Client: I have a target, dynein light chain roadblock from Trichinellida, possibly just one domain of it, and an 84-residue minibinder.

Target sequence: MGDVQETIKRLQSQENVMGVILLDDIGRSILSTLNSELTKQFAVTCHPLLEKTRQAMRELDPANSVSFLHVRTKKHEIMISPDRNFSLLVIINPSE

Starting design: SELREIIEDLAAALFQVLEQREEEFPDDPEFLREIRRQFAVFRGLLQALARDDDDDDDDDEVEFSVEFENANGRRFRFRLRITN

Modelled complex:
């Protein structure tokens, strides 16, 4: 339980990590290493993306369970590790 | 540093998924078409993630990868490339 905050700090310390955000099951930020404006921007985009992905996978087969999402753009790399009650977001600036 | 292992385990697990090059997903054309149909609705959301307010990017390309586990406990991955 206390490992969540230490895990977030360790992830934030990794090279090229811009921020780490922990969301609850309705997309509200529980913990974030980013300011409130950036946290909201990523949360309001990433949470619906995850929920839509879950819906799409369940339409194909109701037993499908999403375990990982990765979004890569020129500006950002976003990794989403979903859990039943939480989602861990790691935002990375690409090297170079 | 002792908790560095936890951080590296989480990061390694995430990167290991991303390093899988071959799709274990069936090459069923109907499945791939349905996946693209379902994810076409995400286009606006994915483009918002790709853009910065001051971005002069002439290539708004977003790569989107999903790993999922089916009823048999097998892991599958697919990748979509979305451009404007």

How does the design sit?

Consultant: Every structure and every verdict on binding here comes from computation, not experiment. The binder's first strand pairs with the target strand running from S65 to R72. Its first helix lays L14, V17 and L18 across the sheet around target F68 and M79. Its second helix follows the target helix from T45 to L60, presenting F39, F42, L46 and L49. Each step is compared with the parent, the best design so far.

Client: What does E63→Y do in the binder's first strand?

Consultant: It is predicted to be harmful. E63 forms backbone hydrogen bonds with target R72, and the variant has no reliable placement. Tyrosine could make the same backbone bonds, so the acid may matter for its charge near that arginine. The starting design stays the parent.

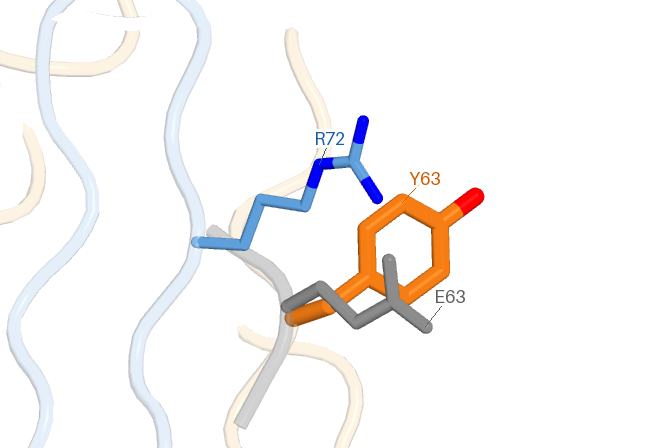
E63→Y beside target R72, with the old side chain gray, the new one orange and target residues blue. Dashes in these pictures mark polar contacts in a single prediction; a bond that most other predictions lack is treated as absent in the text.

Client: How about F64→S, N70→D and F78→G in the strands?

Consultant: The predicted effect is negative, and the binding pose becomes uncertain. In the parent, F64 rests against target L49, L69 and V71, F78 meets target M57, and N70 only grazes the target. Removing both rings probably hollows out the hydrophobic interface, though no swap is tested alone.

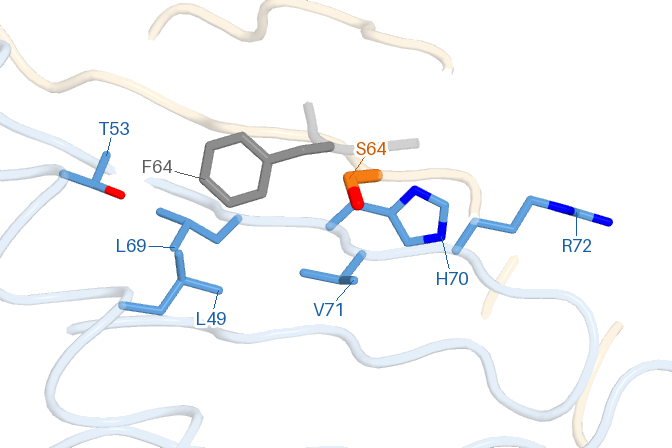
F64→S near target L49, L69 and V71, with the variant laid onto the parent's pose.

Client: And L49→R in the second helix?

Consultant: That is predicted to be harmful, with no dependable pose. The leucine lies against target T45 and V71, a largely nonpolar spot that likely accommodates a long, charged side chain poorly.

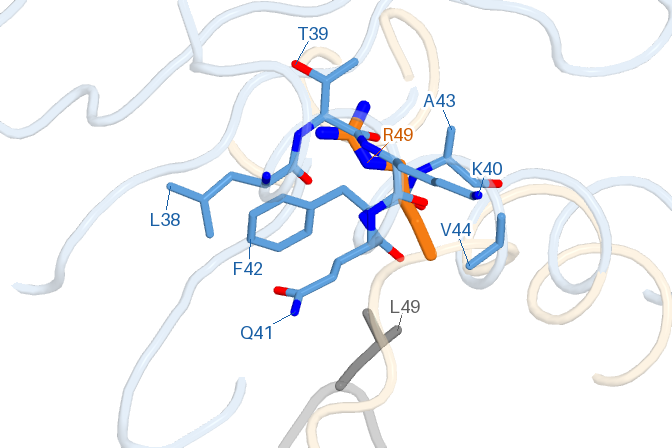
L49→R near target Q41, F42 and V44, with the variant laid onto the parent's pose.

Client: Suppose L49→M, with D57→Q and E69→H?

Consultant: The predicted effect is negative, and the docking is unresolved. Methionine stays nonpolar, so leucine's shape may count too. But the other swaps cloud that inference: binder E69 pairs by backbone with target S65, while loop residue D57 has no lasting contact.

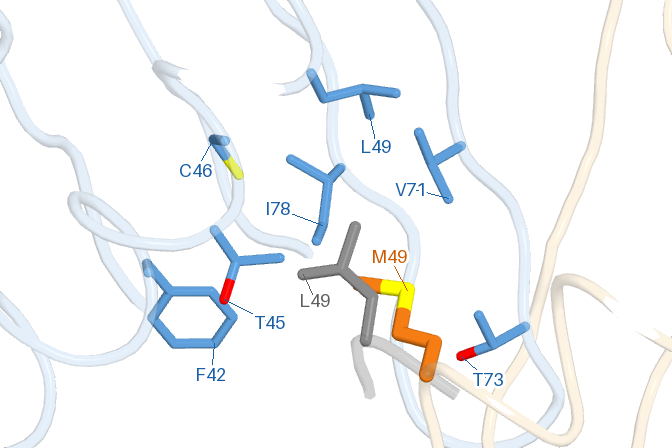
L49→M near target T45 and V71, with the variant laid onto the parent's pose.

Client: What about F31→M, Q38→M and F39→L along the second helix?

Consultant: Together they are predicted to be harmful, leaving no trustworthy pose. In the parent, F31 touches target L60, Q38 hydrogen-bonds to target E59, and F39 covers target T53 and A56. Methionine cannot reproduce that bond and leucine covers less surface, but the blame can't be divided.

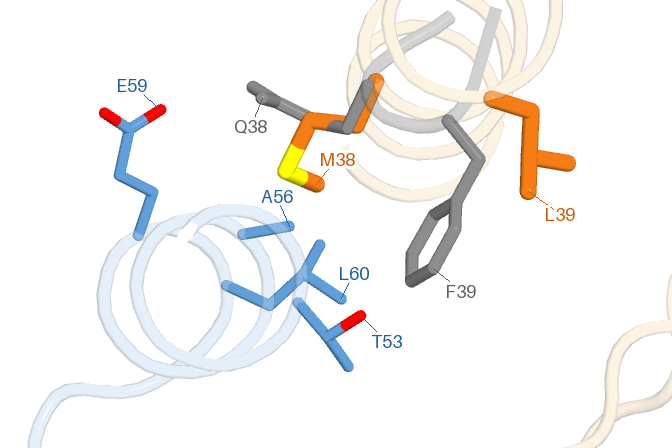
Q38→M and F39→L near target T53, A56, E59 and L60.

Client: What happens with D53→L, in the same helix?

Consultant: It is predicted to be very helpful. The aspartate has no stable partner, whereas leucine settles against target F42. An aromatic ring suits a hydrocarbon neighbor better than a charge, which probably explains the gain. Contacts shift elsewhere too: binder F39 reaches target M57, while binder F64 leaves target V71. This becomes the parent.

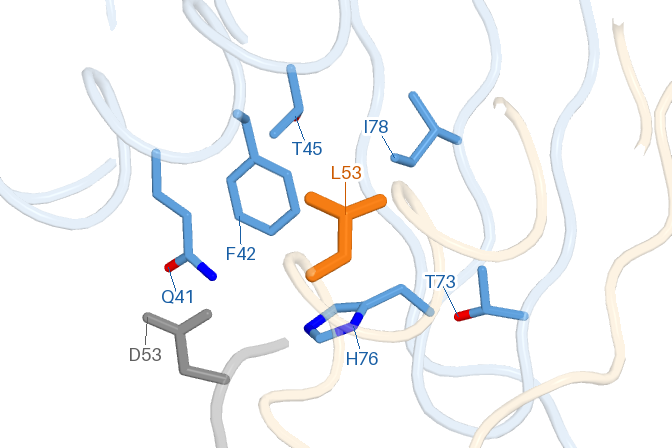
D53→L near target F42, H76 and I78, with the old binder laid onto the new pose.

Client: Now E8→P in the first helix, with E34→L and D54→N in the second?

Consultant: The predicted effect is negative. In the parent, D54 hydrogen-bonds to target T73 and H76 and to the backbone of target K74 and K75. Asparagine loses all of that, suggesting the loop favors an acid. Proline may also distort the first helix, where E8 only skims target T7. Binder L34 adds target E59 to its contact with L60, but the set is dropped.

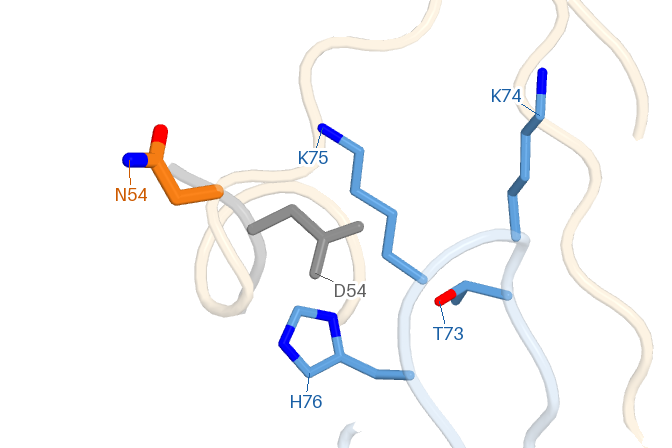
D54→N beside target T73, K74, K75 and H76.

Client: And R4→E in the first helix, with L53→D?

Consultant: That pair is predicted to be very harmful, and no convincing pose remains. It removes the leucine from target F42 and turns R4's salt bridge with target D3 into a possible repulsion. The earlier single swap at 53 suggests the returning aspartate is much of the problem.

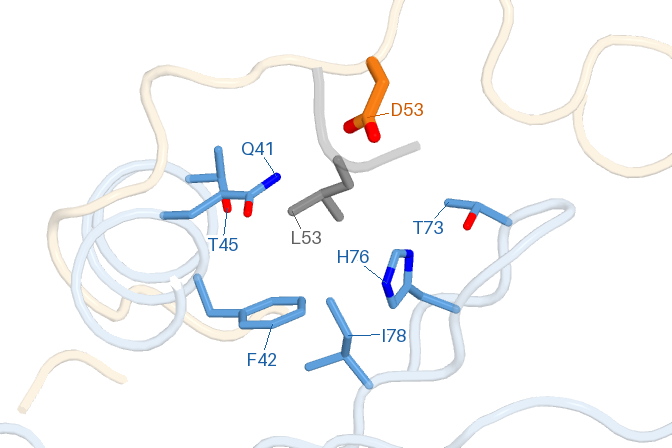
L53→D near target F42, H76 and I78, with the variant laid onto the parent's pose.

Client: What of L3→R, E61→L and F68→Y?

Consultant: The predicted effect is strongly negative. Yet binder R3 still meets target F86, loop position 61 stays peripheral, and binder Y68 keeps target M57 and N64. Nearby, binder I6 and I7 lose target F86 and T7. A charge at a hydrophobic contact might unsettle the first helix, but the contacts don't clearly explain so large a loss.

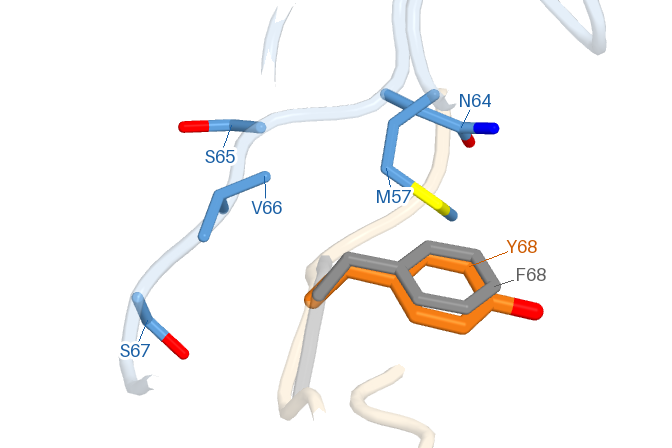
F68→Y near target M57 and N64.

Client: How do F15→M and F64→I fare?

Consultant: They are predicted to be very harmful. In the first helix, F15 touches target L11 and Q14, and methionine retains only Q14. In the strand, F64 presses against target L49 and L69, which isoleucine scarcely reaches. Both sites seem to lose hydrophobic coverage.

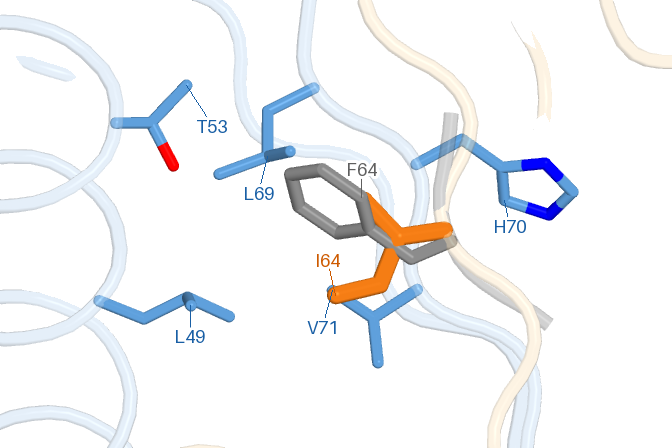
F64→I near target L49, L69 and H70.

Client: And R4→Y, D59→Q and E69→Y?

Consultant: These are predicted to be harmless, with no real gain, so the parent stays. Binder Y4 still touches target D3 and V4, without the salt bridge. Loop residue Q59 keeps target K74, and binder Y69 keeps its backbone pairing while adding target S67. The original charges appear dispensable, although gains and losses could be cancelling.

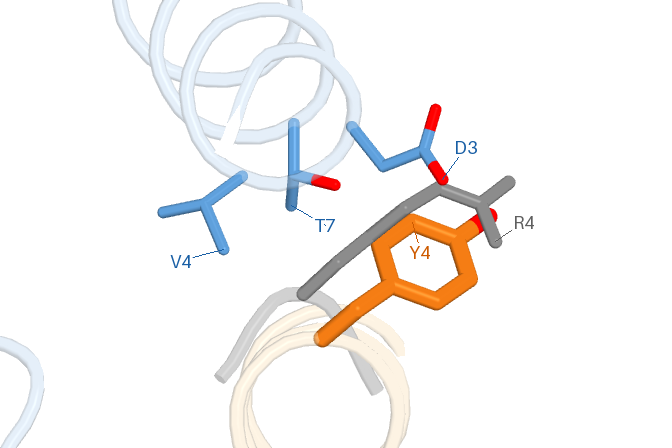
R4→Y beside target D3, V4 and T7.

Client: What about A13→M in the first helix and V66→I in the strand?

Consultant: The predicted effect is negative. Where alanine just brushes target S81, methionine reaches target S67. Isoleucine keeps target T53 and L69 but loses the target's own V66. Binder L10 also loses its backbone hydrogen bond to target S81. Extra bulk may be displacing a close fit, and either swap could be responsible.

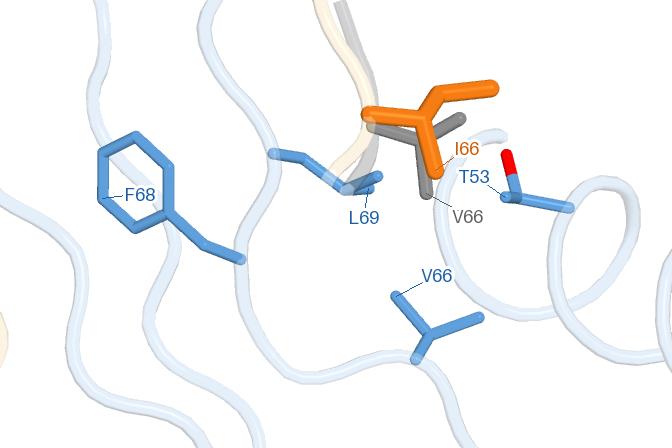
V66→I near target T53, V66 and L69.

Client: What does F64→I do by itself?

Consultant: It is predicted to be harmful. Isoleucine again makes only glancing contact with target L49 and L69, and binder F42 loses target L49 too. Hydrophobicity alone seems insufficient without the ring's reach. The loss is smaller than with F15→M included, suggesting that swap carries its own cost.

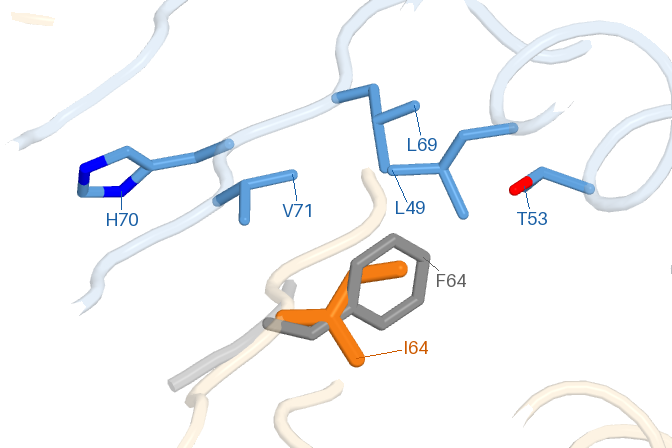
F64→I alone, near target L49, L69 and V71.

Client: How about L46→K in the second helix, with V62→S in the strand?

Consultant: The predicted effect is strongly negative, with no credible placement. Binder L46 sits against target L49, so lysine would bring charge into a hydrophobic patch. V62 has only faint contact with target V71 to T73, though serine might weaken the strand. Lysine is the likelier cause, but it isn't isolated.

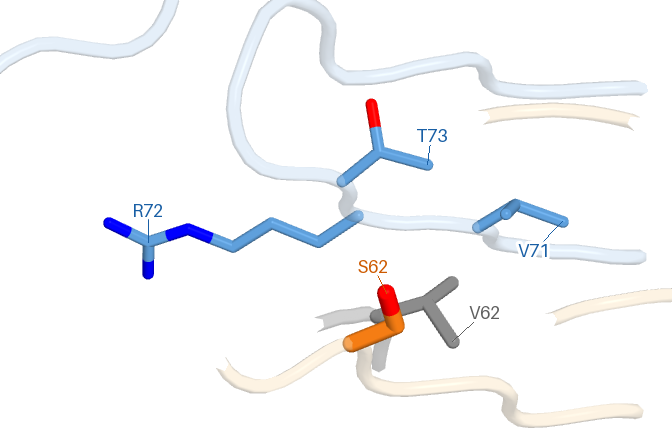
V62→S near target V71, R72 and T73.

Client: And E8→R, I35→L and F42→I in the helices?

Consultant: They are predicted to be very harmful. Binder position 8 still skims target T7, and 35 still meets target L60. The clearest change is at binder 42, where isoleucine keeps target K52 and T53 but loses L49. Binder L10 and L14 also lose contacts with target S81. The missing ring is a plausible cause.

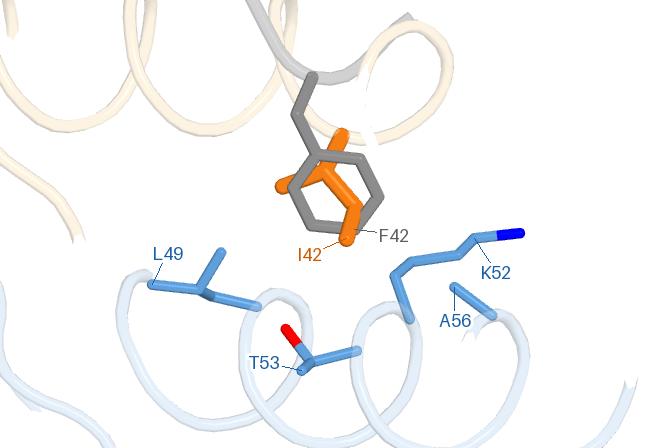
F42→I near target L49, K52, T53 and A56.

Client: What about R4→K, E34→L and A50→Y?

Consultant: The predicted effect is strongly negative, and the pose is no longer reliable. Lysine preserves the charge facing target D3, and leucine at 34, beside target L60, appears in an earlier variant that still docks. Suspicion therefore falls on A50, which sits against target T73 and may have no room for tyrosine.

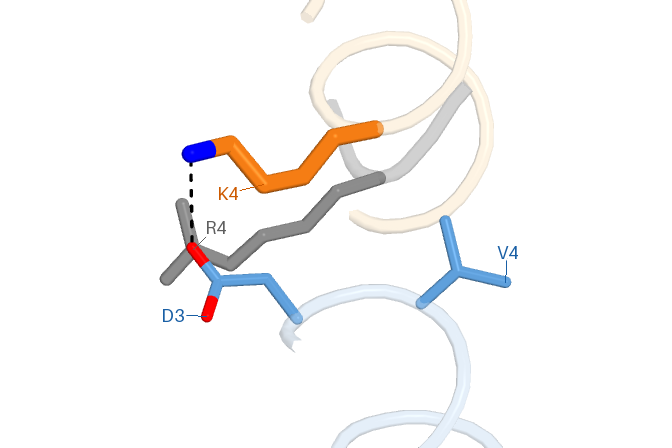
R4→K beside target D3 and V4.

Client: Suppose L14→V in the first helix, with S65→I and E67→Y in the strand?

Consultant: That is predicted to be helpful, and it becomes the parent. Valine keeps target F68 and V90, trading M79 and S81 for L11. Both strand positions retain their backbone pairing, with I65 adding side-chain contact to target H70 and Y67 lying against target F68. Binder E63 also gains a salt bridge to target R72. Isoleucine and tyrosine generally suit strands, which may contribute, but the credit belongs to the set.

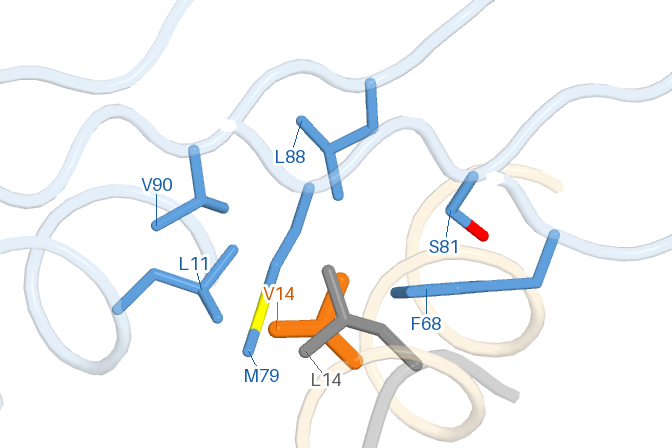
L14→V among target L11, F68, M79, S81 and V90.

Client: And F31→M with I35→V in the second helix?

Consultant: The predicted effect is positive, so both are carried forward. In the parent, F31 only grazes target L60, and methionine has no persistent contact. Valine keeps isoleucine's contact with that leucine. No new contact explains the gain. It does suggest that F31→M need not be the trouble in its earlier combination.

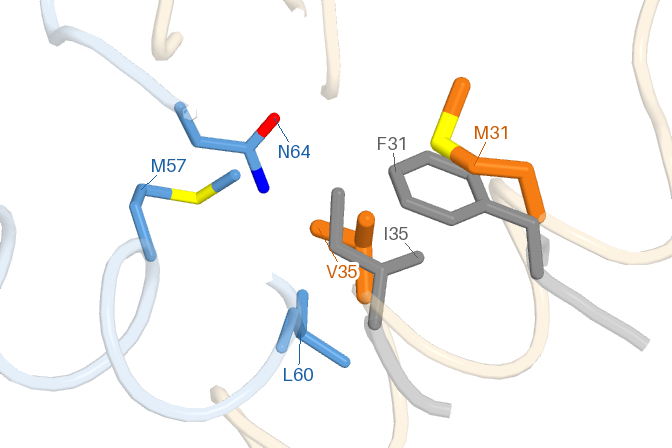
I35→V and F31→M near target M57, L60 and N64.

Client: What does F68→Y do alone on this parent?

Consultant: It is predicted to be harmful. The ring still meets target M57, but binder V35 and Q38 lose target L60, and F39 loses target T53. The added hydroxyl may nudge the second helix away, and could also contribute to the earlier loss involving this swap. Phenylalanine stays.

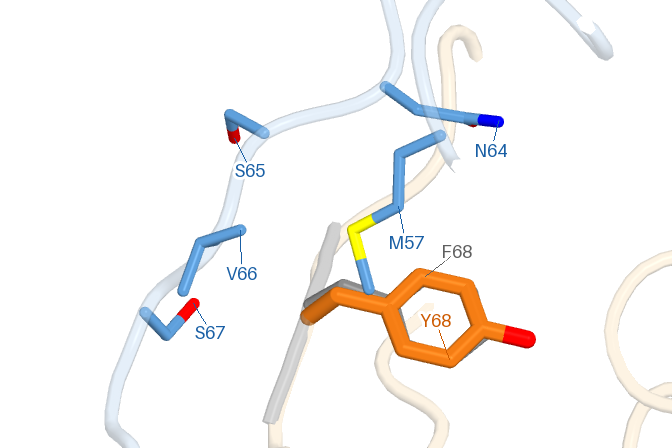
F68→Y alone, near target M57 and N64.

Client: Which design comes out best overall?

Consultant: The one carrying L14→V, F31→M, I35→V, D53→L, S65→I and E67→Y. It has a confidently modelled interface and is predicted to bind far better than the start.

Final design: SELREIIEDLAAAVFQVLEQREEEFPDDPEMLREVRRQFAVFRGLLQALARDLDDDDDDDEVEFIVYFENANGRRFRFRLRITN

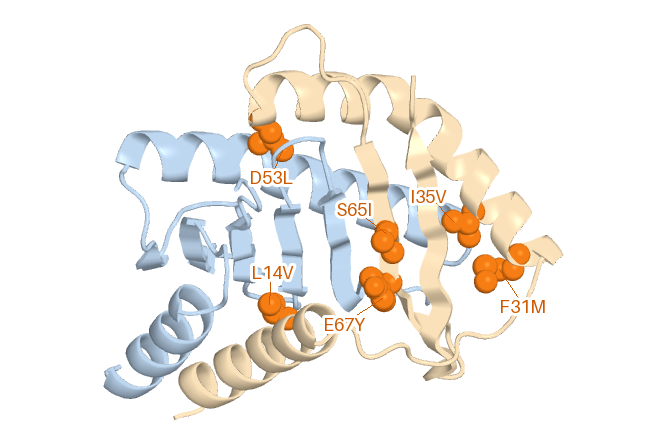
The whole final complex, with the target pale blue, the binder pale orange and side chains that differ from the start as orange spheres.

Client: So what does this target want from a binder?

Consultant: The predictions favor a strand paired along target S65 to R72, with hydrophobic surfaces covered on both sides. The clearest preferences come from single swaps in the binder: leucine at 53 against target F42, leucine at 49 by target T45, phenylalanine at 64 by target L49 and L69, phenylalanine at 68 against target M57, and glutamate at 63 near target R72.

Grouped swaps give weaker support for binder rings at 15, 39 and 42, leucine at 46, a small residue at 50, and aspartate at 54 for the target's T73 to H76 loop. Valine at binder 14 and 35, isoleucine at 65 and tyrosine at 67 all belong to favored combinations, while 4, 59 and 69 tolerate some change.

The predictions argue against charge at binder 49 and 53, and probably 46. They also disfavor shrinking the central rings, adding a hydroxyl at 68 or putting bulk at 50.